Student: How does a small helical binder grip a surface where aromatic and aliphatic side chains lie among serines, threonine and glutamine? It has to cover the greasy patches without leaving the polar groups stranded. My example is a DUF1772-domain-containing protein from Lithohypha guttulata and a 65-residue minibinder.

Target: MSTYLQRQSYPINPAIFPLLSTSATASLALYEYIFLNSLLKASQTQSQKYSSSVARTIALWWSQSLPSGLAVILSLGLTSLITGIRTIRAFPAGSTRRWVAVAGTLLATGHFAFAPRISKVIQGMAYAYERAGVWERKVDAMEAGKTEEQVAEEKALEGQREWLRVHFWRTLLTDLPALGCFGWLVFAS

Starting binder: SESEERKRRLLRSLAELVALSEGDPDLTAILVFQAAFVAQFEPDGPEAFKEFLRAVDEFRRELRR

Modelled complex:
Amino acid sequence: MSTYLQRQSYPINPAIFPLLSTSATASLALYEYIFLNSLLKASQTQSQKYSSSVARTIALWWSQSLPSGLAVILSLGLTSLITGIRTIRAFPAGSTRRWVAVAGTLLATGHFAFAPRISKVIQGMAYAYERAGVWERKVDAMEAGKTEEQVAEEKALEGQREWLRVHFWRTLLTDLPALGCFGWLVFAS
Amino acid sequence: SESEERKRRLLRSLAELVALSEGDPDLTAILVFQAAFVAQFEPDGPEAFKEFLRAVDEFRRELRR
Repeated sequence: MSTYLQRQSYPINPAIFPLLSTSATASLALYEYIFLNSLLKASQTQSQKYSSSVARTIALWWSQSLPSGLAVILSLGLTSLITGIRTIRAFPAGSTRRWVAVAGTLLATGHFAFAPRISKVIQGMAYAYERAGVWERKVDAMEAGKTEEQVAEEKALEGQREWLRVHFWRTLLTDLPALGCFGWLVFAS
Repeated sequence: SESEERKRRLLRSLAELVALSEGDPDLTAILVFQAAFVAQFEPDGPEAFKEFLRAVDEFRRELRR
């Protein structure tokens, strides 16, 4: 418990900064899951017209949101990395606090180990209705006895299922544990 | 451009989903929040959101037929 006079005499806990960036990452991840999972569930319980509307909305949302969403998540990741390294360096070698800071920093940046897989899934959804892949959609449709629009709808909905699956594990295995590490450094140590 | 056109199409798709989601207040709230978020960061945000609301009314009238 600090007194009013201690404000000028104590340094800021360096773990506050990666705590803020990992909190923002986790909050974004939870919102994305809630919104995108709600869309997918809606597509499973309604008429064909509703499912088609949901599939198109998914593709539009990803194509519209990807540039700004990528900028935000990369900025948060870079902030977590830089401030995480500074937090590591603030604690003595071999200390428990330093090892927790190392773990938190590795977990926060481990989010991006999922990037190759998740990037392919996103591109499949964002371009599901566009001219990119028109030949592939024609081949798929001919083999399955479906229209090109039906194939596009399936790619968007299946991509969303896969994205939510990968995102769930990414959040659980990286974003939330990283938040836990920096939360411990600020509040429990 | 192309970014503006995608935003307009997204807002119209969200409006259709809101109309189709009548009777599900949780889904409606999420869809409206997302539409407001998309519209609110536009230079013409209030006009974009008004167009979204008009589109919702249009789709609702179509569904009642």

Tutor: Every structure and change in binding here is a computational prediction, not an experimental observation. The site is helical. The binder's first helix runs along target Y50, S53, V54, T57, L60, W61, S63 and Q64, while its second meets target Y31, F35, S38 and W61. Each variant is compared with the current lead, initially the starting binder, and every swap is in the binder.

Student: What do L31F and F33Y do together?

Tutor: The variant is predicted to bind about as well as the start, which remains the current lead. Binder L31 only grazes target F35 and L39, whereas phenylalanine rests against them and A42. Position 33 leans on target Y31 with either ring. Extra contact does not guarantee a gain.

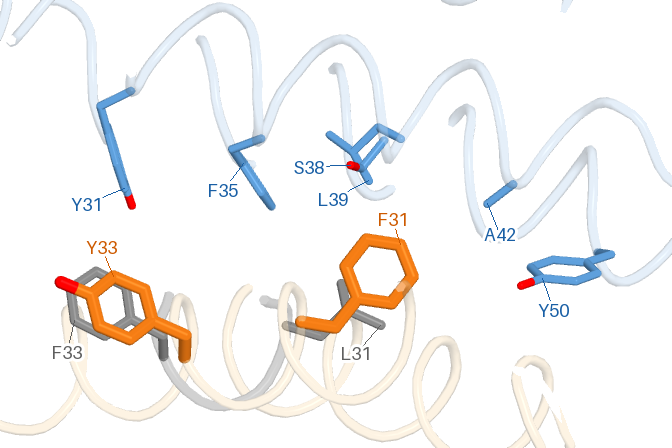
L31F and F33Y near target Y31, F35, L39 and A42, with old side chains gray, new ones orange and target residues blue. In every panel, a dashed line is a polar contact in that particular model; a bond that most other predictions lack is treated as absent in the text.

Student: And S13N with Q34N?

Tutor: That pair is predicted to destabilize the complex severely and is dropped. Position 13 still touches target T57. Binder Q34 hydrogen-bonds to target Y31 and lies against F35 and W61, but asparagine, one carbon shorter, keeps only F35. Lost reach is a plausible cause, though S13N may contribute.

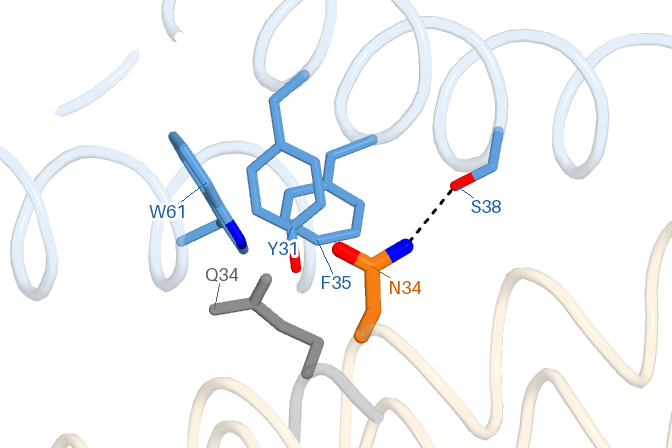
Q34N with target Y31, F35, S38 and W61.

Student: What about L27F alone?

Tutor: It is predicted to bind better and becomes the current lead. In the second helix, leucine meets just target S38, while phenylalanine also reaches L39, A42 and Y50. The broad ring probably fills a largely nonpolar space that leucine leaves open. Elsewhere, the backbone of binder K7 gains a hydrogen bond to target Q64, and binder S21 loses its bond to Y50.

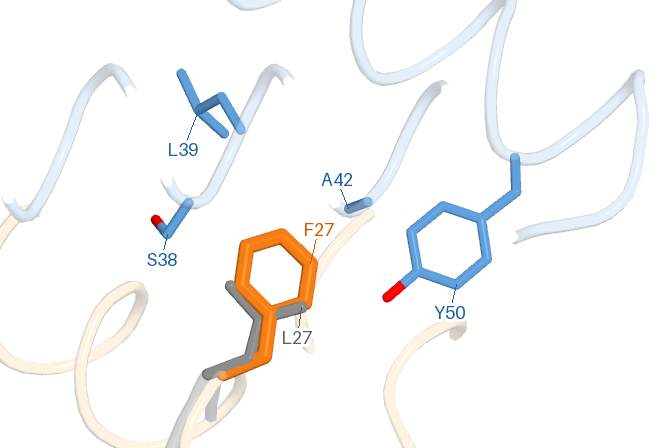
L27F among target S38, L39, A42 and Y50.

Student: What happens when R9E reverses a charge in the first helix?

Tutor: Predicted binding is essentially unchanged, so R9 stays. Both side chains lie against target L60, suggesting that this contact uses their carbon stems more than their charged tips. The bond from binder K7 to target Q64 disappears without evident cost.

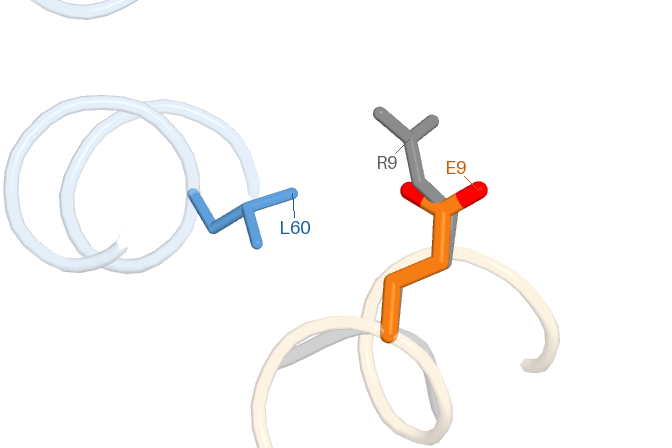
R9E beside target L60.

Student: How do S3Y, F41G and E42A fare as a set?

Tutor: They are predicted to stabilize the complex, and all are carried forward. Binder S3 hardly reaches target Q64, whereas tyrosine settles against it, and the side chain of binder K7 comes away from that glutamine. Positions 41 and 42, where the second helix gives way to a loop, have no lasting target contact before or after. A ring covering the glutamine is an appealing explanation, but the swaps come together, so none can take the credit.

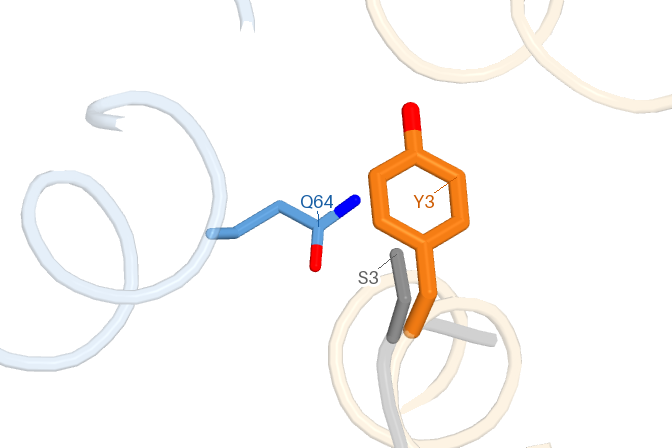
S3Y beside target Q64.

Student: What about R12D, P46R and K50R?

Tutor: The variant is predicted to bind much like the current lead and is not kept. Position 12 in the first helix and positions 46 and 50 in the third have no sustained contact with the target in either form, which may be why the altered charges matter so little.

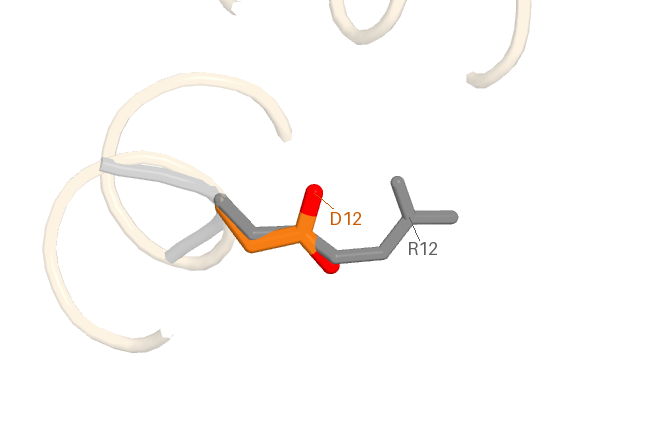
R12D, with no target residue close enough to draw.

Student: And E51D?

Tutor: Predicted binding holds level, and E51 stays. The swap shortens an acidic side chain in the third helix, and neither version engages the target.

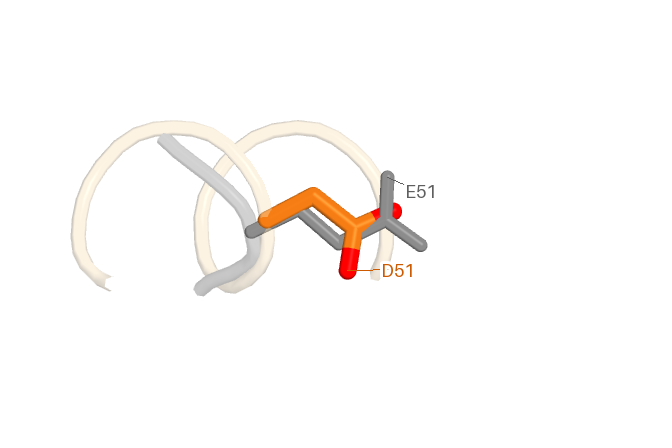
E51D, with no target residue near enough to show.

Student: What does S21A do?

Tutor: It is predicted to leave the complex about as stable, so the current lead stands. Serine and alanine both just brush target Y50. The serine's hydrogen bond is already gone in this background, so its hydroxyl seems to have little to offer.

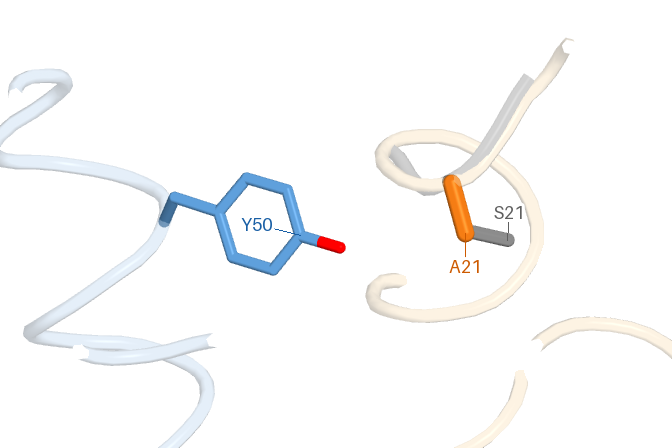
S21A near target Y50.

Student: And K7L, trading a charge for a hydrophobic group?

Tutor: No real change in binding is predicted, and lysine remains. In the current lead, position 7 hydrogen-bonds to target Q64 through its own backbone, which leucine does equally well.

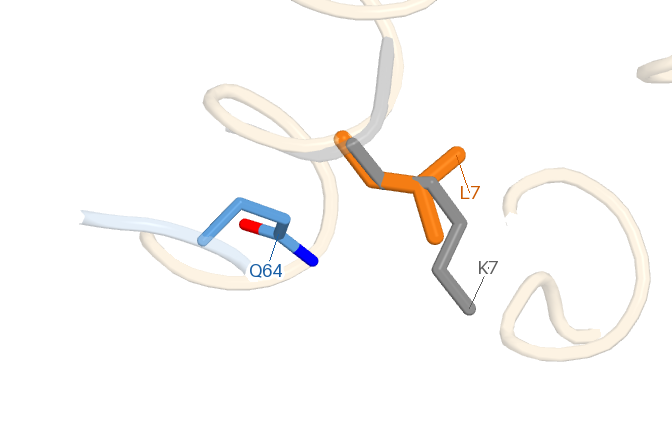
K7L beside target Q64.

Student: What about I30L in the second helix?

Tutor: It is predicted to bind about the same and is set aside. Isoleucine rests on target F35, while leucine, branching farther from the backbone, rests on target I34. One nonpolar contact apparently substitutes for another.

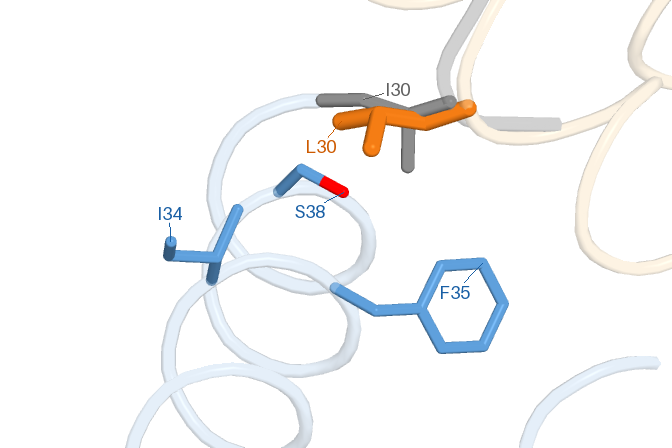
I30L with target I34, F35 and S38.

Student: How does S13P fare?

Tutor: The variant is predicted to bind far worse, so serine stays. In the current lead, binder S13 hydrogen-bonds to target T57, but proline only skims T57 and L60. Binder Y3 and K7 also lose their hold on target Q64. Proline has neither a hydroxyl nor a backbone NH, so it probably both removes a polar contact and distorts the first helix, which would explain the distant losses.

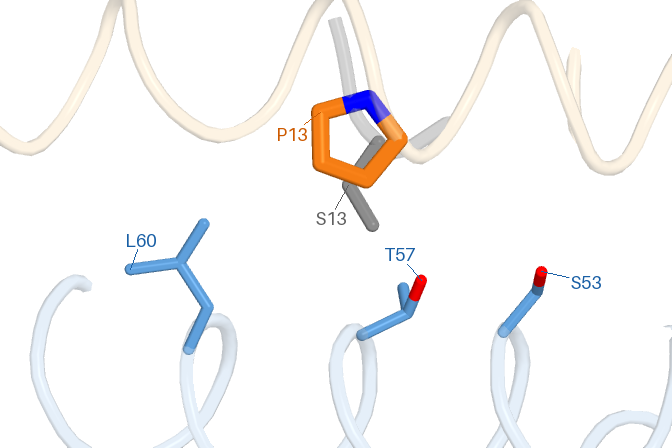
S13P near target S53, T57 and L60.

Student: And R6Q with I30T?

Tutor: Together they are predicted to destabilize the complex, and neither is kept. Binder R6 lies against target S63, whereas glutamine makes only glancing contact with L60, S63, Q64 and E130. Threonine at 30 still meets target F35, but offers a smaller, more polar surface. Either change could be responsible, and binder K7 returning to target Q64 does not compensate.

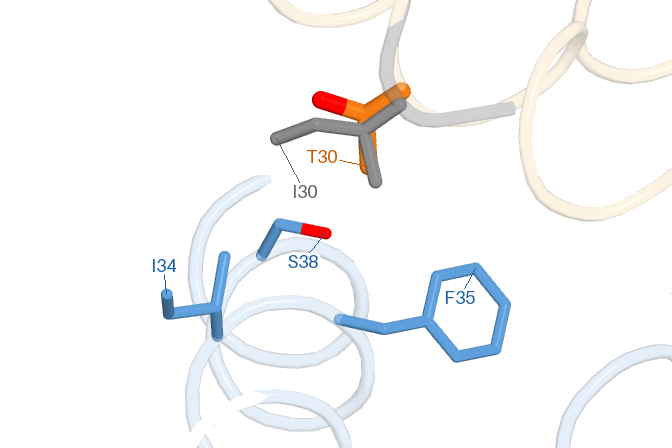
I30T with target I34, F35 and S38.

Student: What does S21P do?

Tutor: It is predicted to bind worse, and the current lead is unchanged. The faint contact of position 21 with target Y50 vanishes. Binder E22 now hydrogen-bonds to target S47 and touches Y50, while binder F27 loses Y50. Since alanine is tolerated here, the likely problem is proline reshaping the end of the helix and disturbing its neighbours.

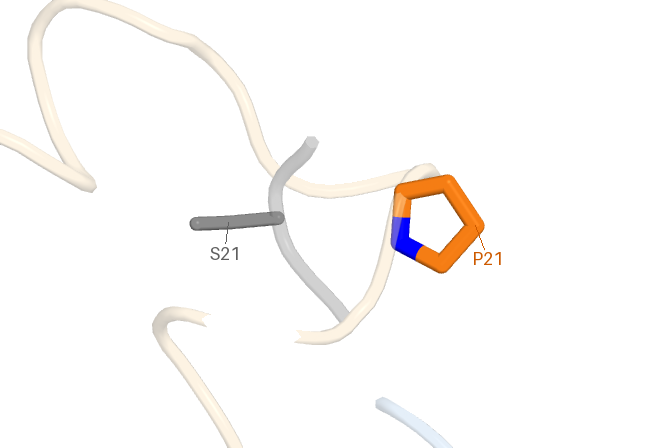
S21P, with the old binder laid onto the new pose and no target residue close enough to draw.

Student: What about K7R with Q34E?

Tutor: This variant is predicted to bind better and takes over as the current lead. R7 keeps the backbone bond to target Q64. Like glutamine, E34 hydrogen-bonds to target Y31 and lies against F35 and W61, but it also bonds to W61 and fits against Y31. Glutamate has glutamine's reach, and its carboxylate can accept hydrogen bonds from both the tyrosine hydroxyl and the indole NH. That is a plausible source of the gain, although no variant separates it from K7R.

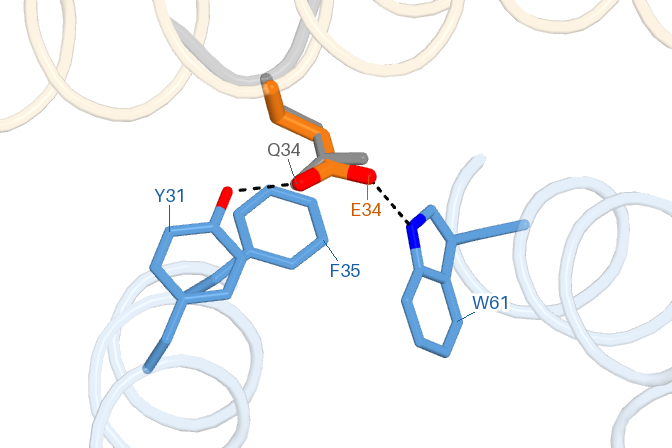
Q34E with target Y31, F35 and W61.

Student: How does I30L do in this background?

Tutor: Again the predicted effect on binding is negligible, and isoleucine stays. I30 now touches target F35 and S38, and leucine exchanges these for target I34.

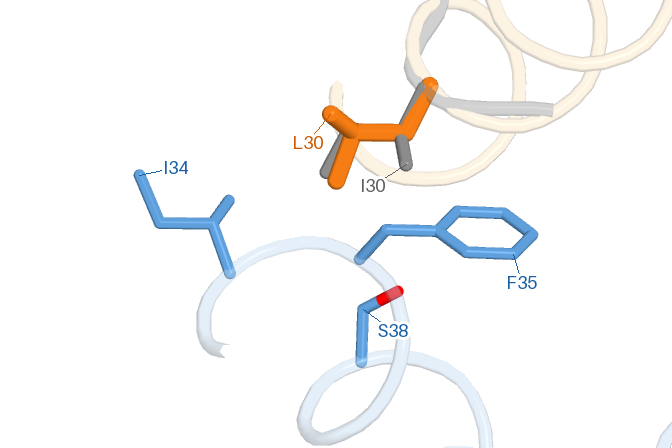
I30L in the E34 background, with target I34, F35 and S38.

Student: And Y3I, I30L and E34P together?

Tutor: They are predicted to destabilize the complex greatly and are discarded. Binder Y3 covers target Q64 and by now hydrogen-bonds to its backbone, while isoleucine scarcely reaches it. L30 keeps target F35 but not S38. P34 still touches target F35 and W61, yet loses the hydrogen bonds to Y31 and W61 and may bend the second helix. I30L alone is neutral, so suspicion falls on the other swaps, in unknown shares.

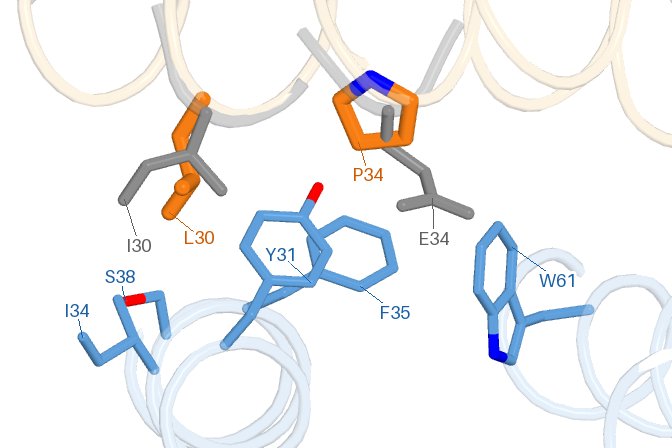
E34P and I30L with target Y31, I34, F35, S38 and W61.

Student: What about R9N?

Tutor: Predicted binding is about the same, so R9 is retained. Asparagine rests on target L60 as arginine does, and binder S13 adds close contact with target T57. Together with R9E, this suggests that position 9 needs neither a long side chain nor a particular charge.

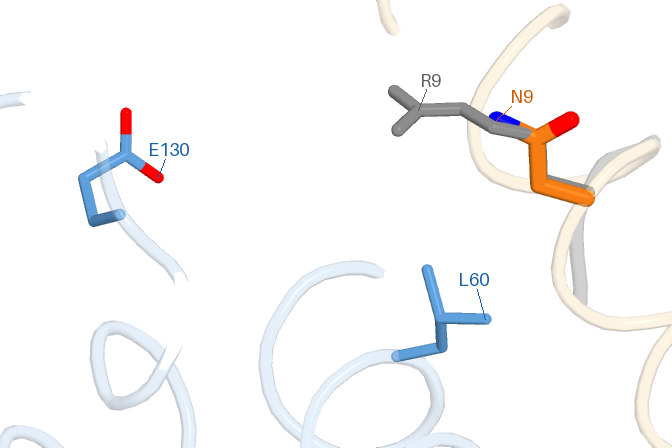
R9N with target L60 and E130.

Student: Which design comes out best overall?

Tutor: The one carrying S3Y, K7R, L27F, Q34E, F41G and E42A. It is predicted to bind far better than the start, and its modelled interface is a confident one.

Final binder: SEYEERRRRLLRSLAELVALSEGDPDFTAILVFEAAFVAQGAPDGPEAFKEFLRAVDEFRRELRR

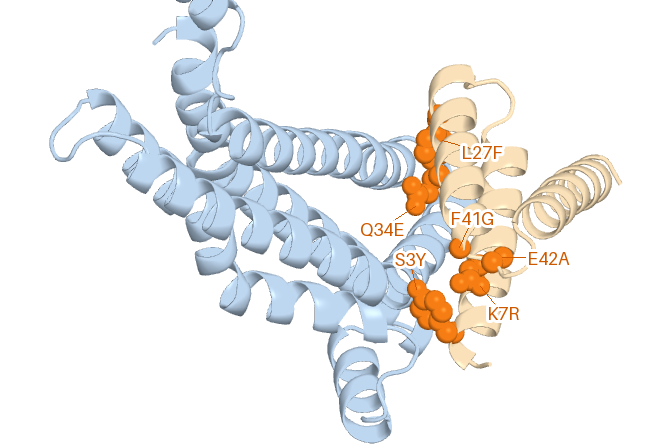
The final complex, with the target pale blue, the binder pale orange and side chains that differ from the start as orange spheres.

Student: So what does this target want from a binder?

Tutor: The predictions favor nonpolar packing with well-placed hydrogen bonds. On the second helix, they favor phenylalanine at 27 against target S38, L39, A42 and Y50, the only gain traced to a single swap. At 34 they favor glutamate reaching target Y31 and W61, with isoleucine or leucine at 30 near target F35 and I34, and an aromatic ring at 33 on target Y31.

On the first helix, binder L10 covers target L60, W61 and Q64, L17 covers Y50 through T57, and L20 meets Y50, though these leucines are never varied. Serine at 13 suits target T57. Tyrosine at 3 and arginine at 6 suit the region around target S63 and Q64, on evidence from combined swaps only. Positions 7 and 9, and those tried away from the interface, look permissive.

The predictions argue against proline at 13 or 21 and, less certainly, against proline or a shortened side chain at 34, or glutamine at 6 paired with threonine at 30.